# Designing a minibinder for a tautomerase cis-CaaD-like protein

The target is a tautomerase cis-CaaD-like domain-containing protein from Pleosporales.

Target sequence: MPLWIIYHPPETFTSPTTKQALAAEITSIYTAASLPAFYVNVLFIPIPPSSFFIGGSNPPGQDSSKPWIRITIQNIARKIPNPVVRDRFLARVDQALKPYIQDAGYDWEYSVEETSRELWKIDGFVPPMPGSEAEREWVARNSPGEFERGRGGLL

Starting binder sequence: ERNLELEFEDNGDYVDVYVYDEDGDYLNKVWFKSTADLLVYARFYEKDGELVEFYIDPEDARR

None of these binders was made or assayed, and all structures and binding effects are computed predictions.

## 1. Y14→G and A42→I

In the starting binder, Y14 on strand 2 lay against target R136, and A42 on strand 4 grazed target P130. Predicted affinity fell sharply, and the starting binder remained the working design. The mutant could not be placed reliably on the target. Glycine removed the ring beside the arginine and favors strands poorly, while isoleucine added bulk, so either could have been responsible.

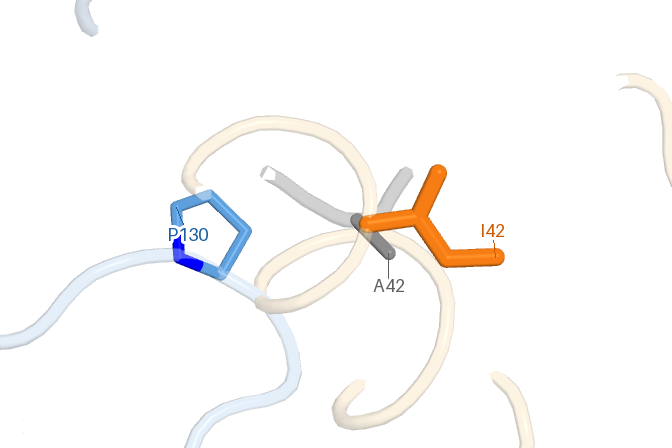
A42→I near target P130, with the old side chain in gray, the new one in orange and target residues in blue. Here and below, any dashes link polar atoms that lie close in one sampled model; the text follows the consensus of the predictions, so the two can differ.

## 2. F32→M and K33→L

On binder strand 3, F32 brushed target S34. K33 packed against that serine, hydrogen-bonded to it through its own backbone, and also bonded to the backbone of target T31. The substitutions were expected to hurt and were dropped. No dependable binding mode emerged, perhaps because leucine's side chain cannot form hydrogen bonds at this polar site.

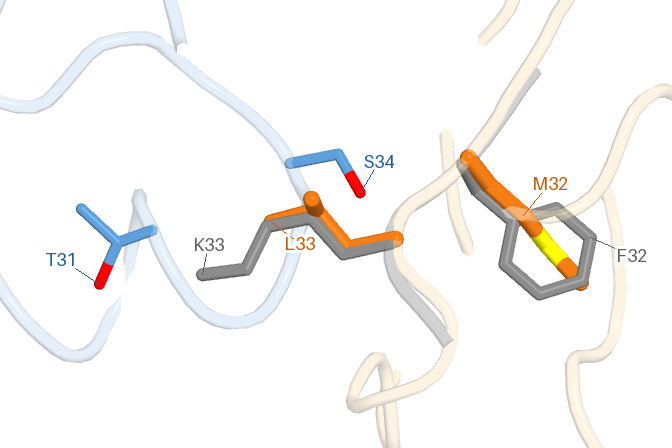
F32→M and K33→L beside target T31 and S34.

## 3. F44→Y and G49→Y

Binder F44 on strand 4 lightly touched target M129 and G153, and G49 on strand 5 just reached target L155. The pair was computed to be highly unfavorable and was discarded. The mutant's position on the target was uncertain. A large ring in place of glycine may have caused crowding or distorted the binder's fold.

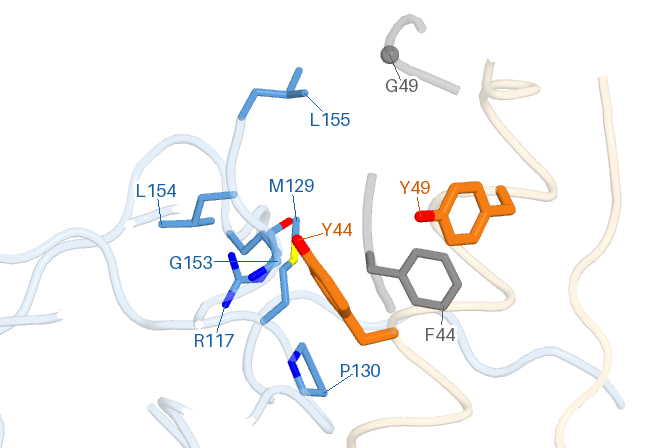
F44→Y and G49→Y near target M129, G153 and L155.

## 4. L38→A and L39→F

Both substitutions lay in the binder loop before strand 4, where L38 skimmed target R92 and L39 rested on target V85. Predicted affinity rose greatly, and this mutant became the working design.

A38 settled against target A32, A33 and R92, while F39 spread over target V84, V85 and R88. The backbones of binder D37 and A38 now hydrogen-bonded to that of target A32, and binder V40 reached target A33. The small alanine probably let the loop approach the target helix, while the ring covered more nonpolar surface. Together these gains apparently outweighed losing the salt bridge from binder K29 to target E133 and the backbone bond from binder Y45 to target G153.

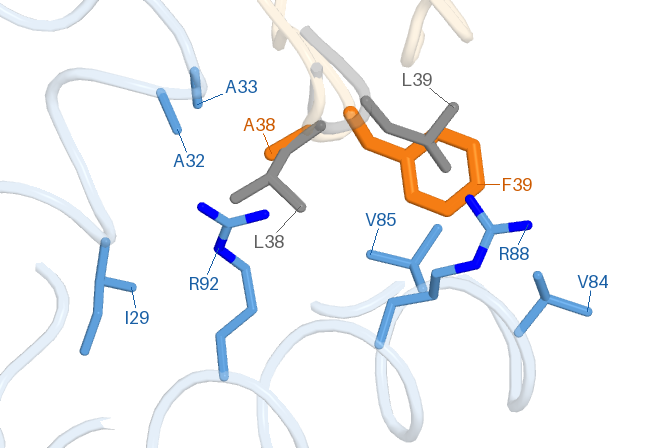
L38→A and L39→F among target A32, A33, V84, V85, R88 and R92.

## 5. D10→Q, N11→D and R43→E

Binder D10 and N11 on strand 1 made no lasting target contact. R43 on strand 4 packed on target M129 and P130, bonded to the P130 backbone and formed a salt bridge with target E118, but also pressed against the like-charged target R117. The mutant was predicted to improve binding and became the working design.

E43 kept the M129 and P130 contacts and paired with R117 instead of E118. Binder E53 also gained a salt bridge to target K79, and binder W31 still bonded to the backbone of target G131, though no longer through its own backbone. Relief of charge repulsion was the likeliest cause, but R43→E was not tried alone.

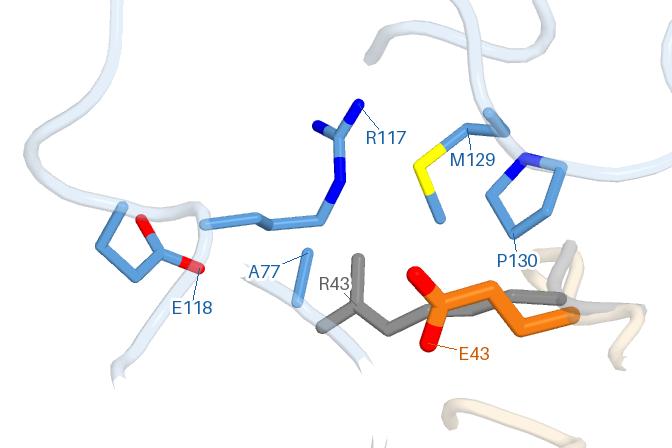
R43→E near target R117, E118, M129 and P130.

## 6. K29→I, A38→I and E53→P

Binder K29 now only grazed target G131, A38 sat against target A32 and A33, and E53 on strand 5 paired with target K79. The combination was expected to hurt badly and was set aside. It gave no trustworthy model of the complex. Branched isoleucine may have pushed the loop off the helix, while proline removed a charge and could have disrupted its strand.

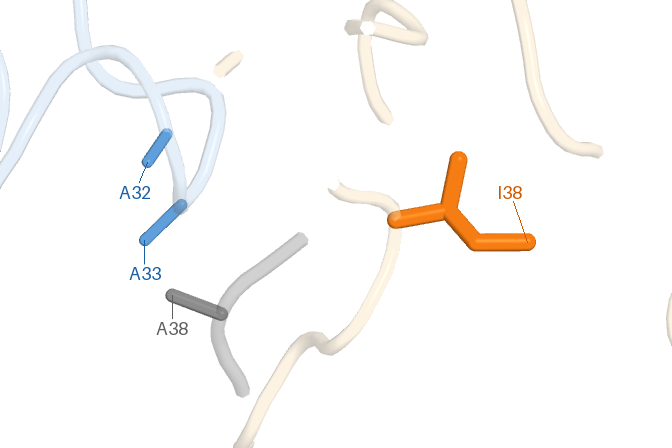
A38→I facing target A32 and A33.

## 7. K33→Q and Y45→F

Binder K33 contacted target S34, and Y45 on strand 4 lay on target M129 and L155. Predicted affinity fell steeply, so neither substitution was kept. The mutant had no well-defined placement. Both changes were chemically modest, and the earlier contacts did not explain so large an effect.

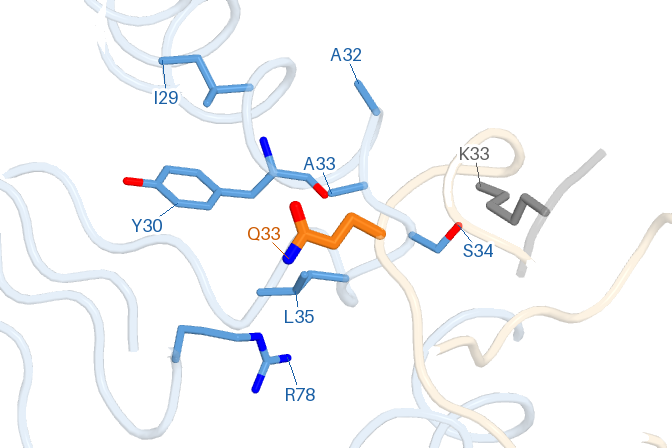
K33→Q near target A32, A33 and S34.

## 8. A38→Y, E43→P and Y45→F

Binder A38 and E43 formed backbone hydrogen bonds with target A32 and P130, respectively. E43 also paired with target R117, and Y45 covered target M129 and L155. This mutant was computed to be very unfavorable, leaving the working design unchanged.

Y38 left A32 and A33 for target R88 and F89. P43 still touched M129 and P130 but lost the salt bridge and the backbone bond, as expected for an uncharged residue with no amide hydrogen. F45 kept the tyrosine's packing, which pointed to the other substitutions as the likelier causes.

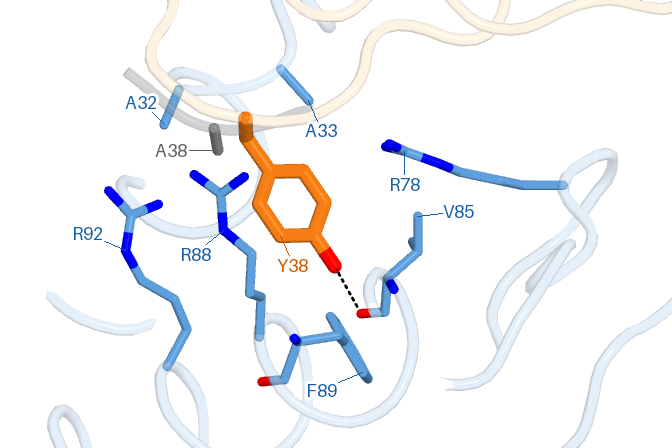
A38→Y among target A32, A33, R88 and F89.

## 9. E1→D and F8→Y

Neither E1 at the binder's amino terminus nor F8 on strand 1 touched the target consistently. Predicted affinity stayed about level, and the substitutions were not adopted. The new residues also lay outside the interface, which probably explained their neutrality.

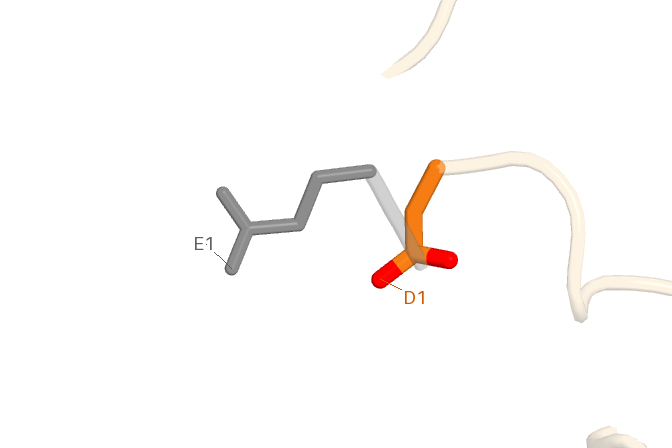
E1→D, with no target residue close enough to draw.

## 10. Y14→F and F32→N

Binder Y14 leaned on target R136, while F32 had only a glancing contact with target S34. The pair was predicted to impair binding severely and was dropped. No reliable complex was obtained. Since position 14 kept its ring, the polar asparagine may have mattered more, perhaps by loosening the binder's own packing.

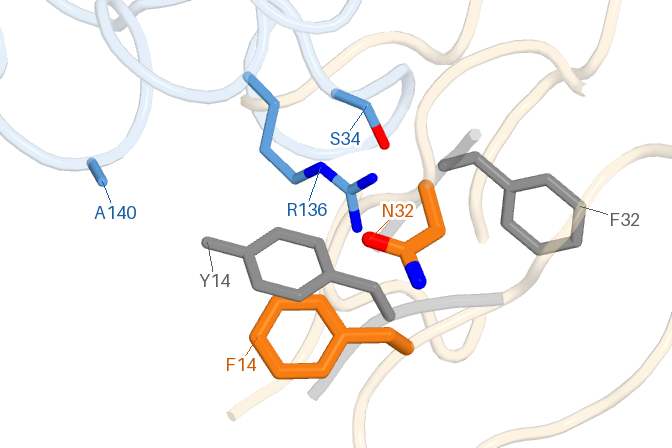
Y14→F and F32→N with target S34, R136 and A140.

## 11. K33→T and F54→V

Binder K33 packed on target S34 and bonded to it through the backbone, whereas F54 on strand 5 had no steady target partner. The substitutions were expected to help, and both entered the working design.

T33 kept these contacts and added a side-chain hydrogen bond to S34, while V54 stayed clear of the target. A short hydroxyl-bearing residue plausibly suited the serine better than lysine, leucine or glutamine, although V54 may have contributed through the fold. The gain came despite lost contacts between binder W31 and target S34, binder Y55 and target V85, and the salt bridge from binder E43 to target R117.

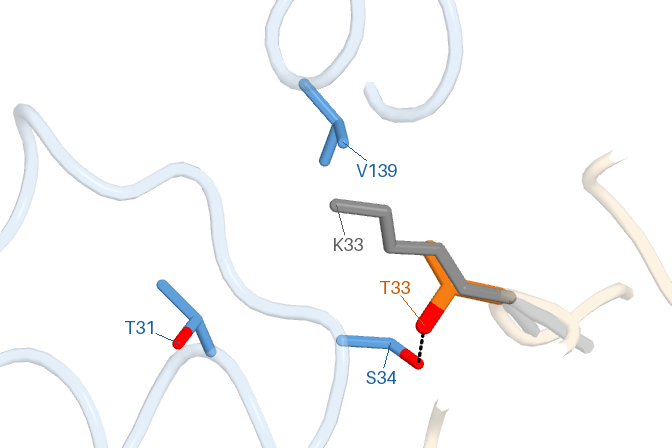
K33→T beside target T31, S34 and V139.

## 12. F39→P, E43→L and E53→V

Binder F39 covered target V85, E43 lay along target M129 and P130, and E53 paired with target K79. Predicted affinity fell a long way, and the working design stood. The mutant found no convincing position. Proline may have reshaped the loop, and valine could not sustain the salt bridge.

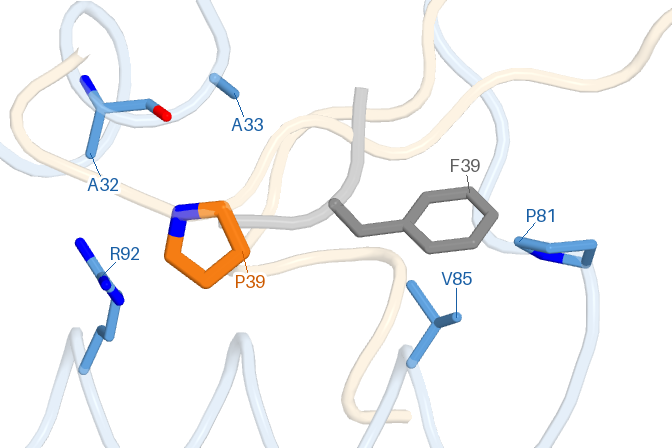
F39→P near target A32, A33, P81 and V85.

## 13. V30→L and Y45→N

Binder V30 on strand 3 rested against target G131, and Y45 against target M129 and L155. Computed to be strongly unfavorable, the pair was discarded. How the mutant would dock was unclear, but small, polar asparagine seemed a poor cover for these hydrophobic side chains.

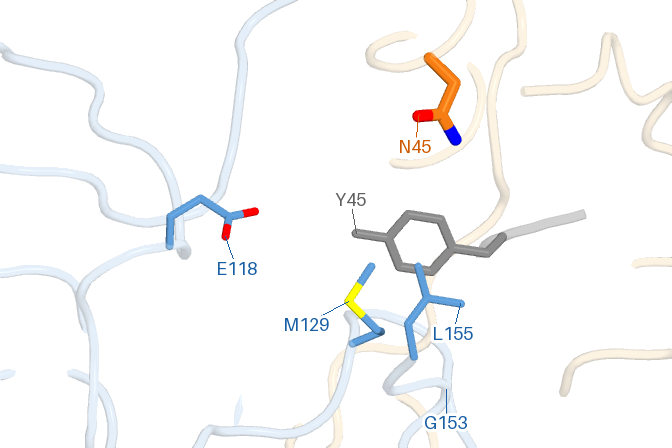
Y45→N near target M129, G153 and L155.

## 14. W31→L and F39→K

Binder W31 hydrogen-bonded to the backbone of target G131 and S132 and packed against target G131, E135, R136 and V139. F39 lay on target V85. The mutant was predicted to impair binding greatly and was not kept. Its placement was unresolved. Leucine lacked the indole's breadth and hydrogen-bond donor, and lysine probably brought an unwelcome charge near target V85 and R88.

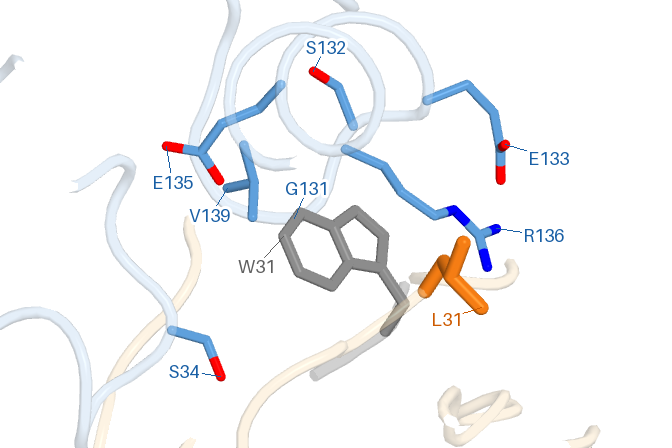
W31→L beside target G131, S132, E135, R136 and V139.

## 15. E43→H and Y45→M

Binder E43 and Y45 shared target M129, with E43 also contacting target P130 and Y45 target L155. Predicted affinity fell markedly, and both substitutions were dropped. The complex could not be modelled with confidence. Histidine may have fitted poorly near target R117, and flexible methionine lacked tyrosine's flat face.

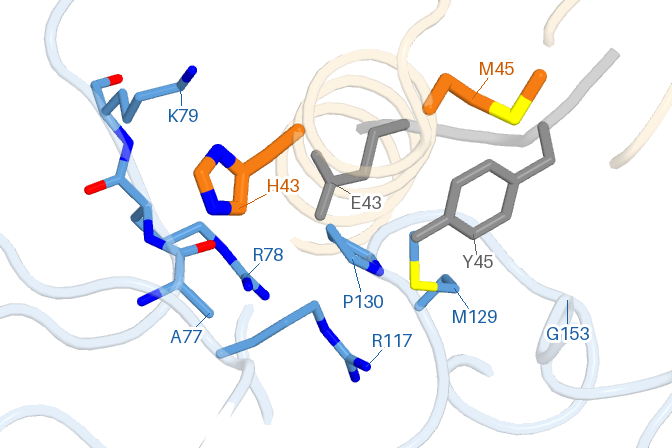
E43→H and Y45→M near target R117, M129, P130 and G153.

## 16. W31→L, Y41→Q and Y45→H

Binder W31 packed along the target between G131 and V139, Y41 on strand 4 touched target R78 and P130, and Y45 touched target M129 and L155. These substitutions were expected to hurt a great deal and were not carried forward. No credible arrangement emerged. Shrinking all these aromatic side chains probably removed too much packing surface.

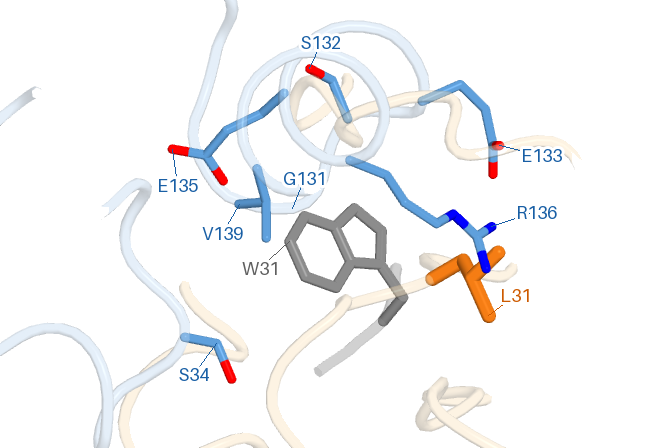
W31→L near target G131, S132, R136 and V139.

## 17. W31→H, A38→H and F39→L

Binder W31 contacted target G131 through V139 at several points, while A38 and F39 held the loop against target A32, A33 and V85. The mutant was computed to be far less favorable than the working design, which was retained. Its binding mode was uncertain. Histidine may have been too small at position 31 and too large at 38, and L39 restored the smaller starting residue.

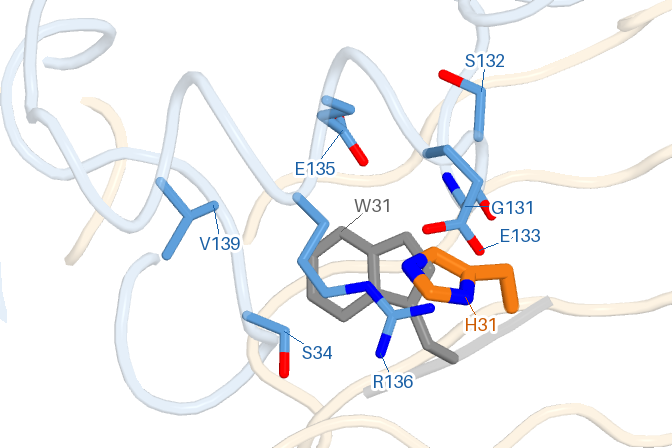
W31→H facing target G131, S132, E135, R136 and V139.

## 18. V30→F and A38→L

Binder V30 touched target G131, and A38 nestled against target A32 and A33. Predicted affinity fell, and the pair was not adopted.

F30 still touched G131. L38 kept the backbone bond to A32 and reached target R88 and F89, but both it and binder V40 lost contact with target A33. The larger side chain probably shifted the loop, consistent with the other bulky residues tried there, although F30 may have shared the blame.

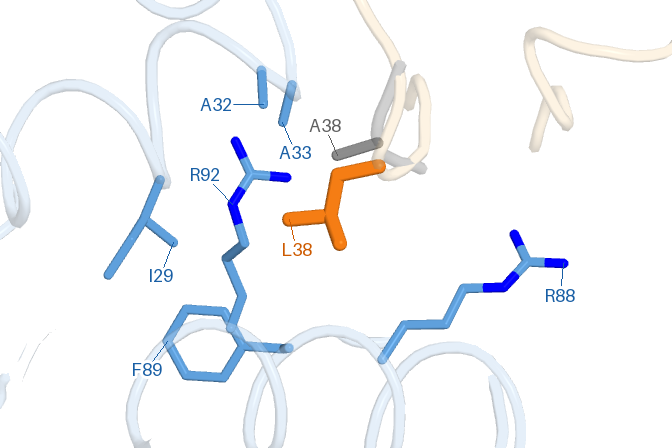
A38→L among target A32, A33, R88 and F89.

## 19. V30→E, E43→D and E53→D

Binder V30 lay on target G131, E43 on target M129 and P130, and E53 formed its salt bridge with target K79. The combination was predicted to impair binding heavily and was dropped. It yielded no dependable placement. E30 may have buried a charge, while the aspartates had less reach than glutamate and generally suit strands less well.

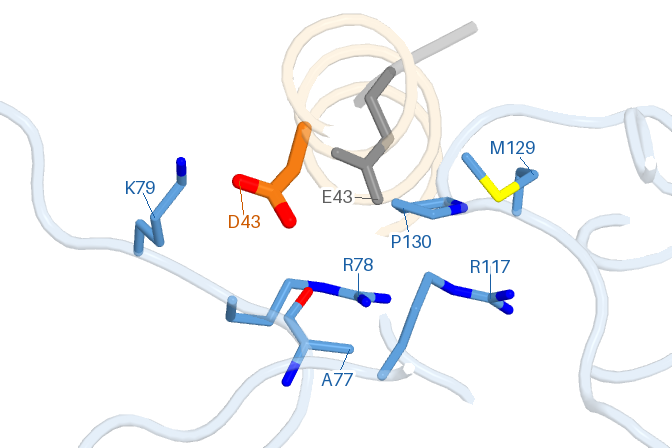
E43→D near target R117, M129 and P130.

## What the target wants from a binder

Mutant 11 was the best design overall, with a confidently modelled interface and much higher predicted affinity than the starting binder. It carried D10→Q, N11→D, K33→T, L38→A, L39→F, R43→E and F54→V.

Final binder sequence: ERNLELEFEQDGDYVDVYVYDEDGDYLNKVWFTSTADAFVYAEFYEKDGELVEVYIDPEDARR

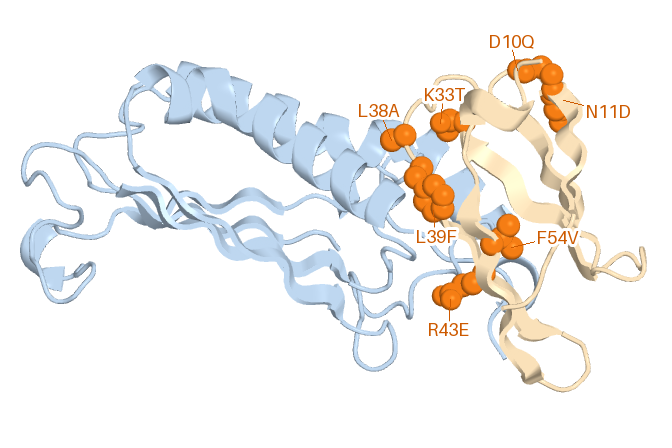
The final complex, with the target in pale blue, the binder in pale orange and side chains that differ from the start as orange spheres.

Because substitutions were always combined, the preferences of individual positions remain inferences. The predictions favored large aromatic residues at the main packing sites: binder W31 along target G131, E135, R136 and V139, Y41 on target R78 and P130, Y45 on target M129 and L155, and F39 on target V85. Binder Y14, V30 and Y55 added packing on target R136, G131 and P81, respectively.

Small side chains were favored where the chains came close. Binder A38 appeared to let its loop bond to the backbone of target A32 and bring V40 onto target A33, while binder T33 offered a hydroxyl to target S34.

Acidic residues suited the target's basic ones, with binder D16, D37, E53 and D57 pairing with target R136, R92, K79 and R88, respectively. At binder position 43, the predictions favored glutamate and a backbone free to bond with target P130, although a salt bridge to target R117 appeared dispensable.

The predictions argued against bulk at binder position 38, arginine at 43, proline at 39, 43 or 53, and smaller or nonaromatic replacements for the packing rings. Even lightly contacting residues such as binder F32, A42, F44 and G49 called for caution, since every mutant that altered them lost predicted affinity.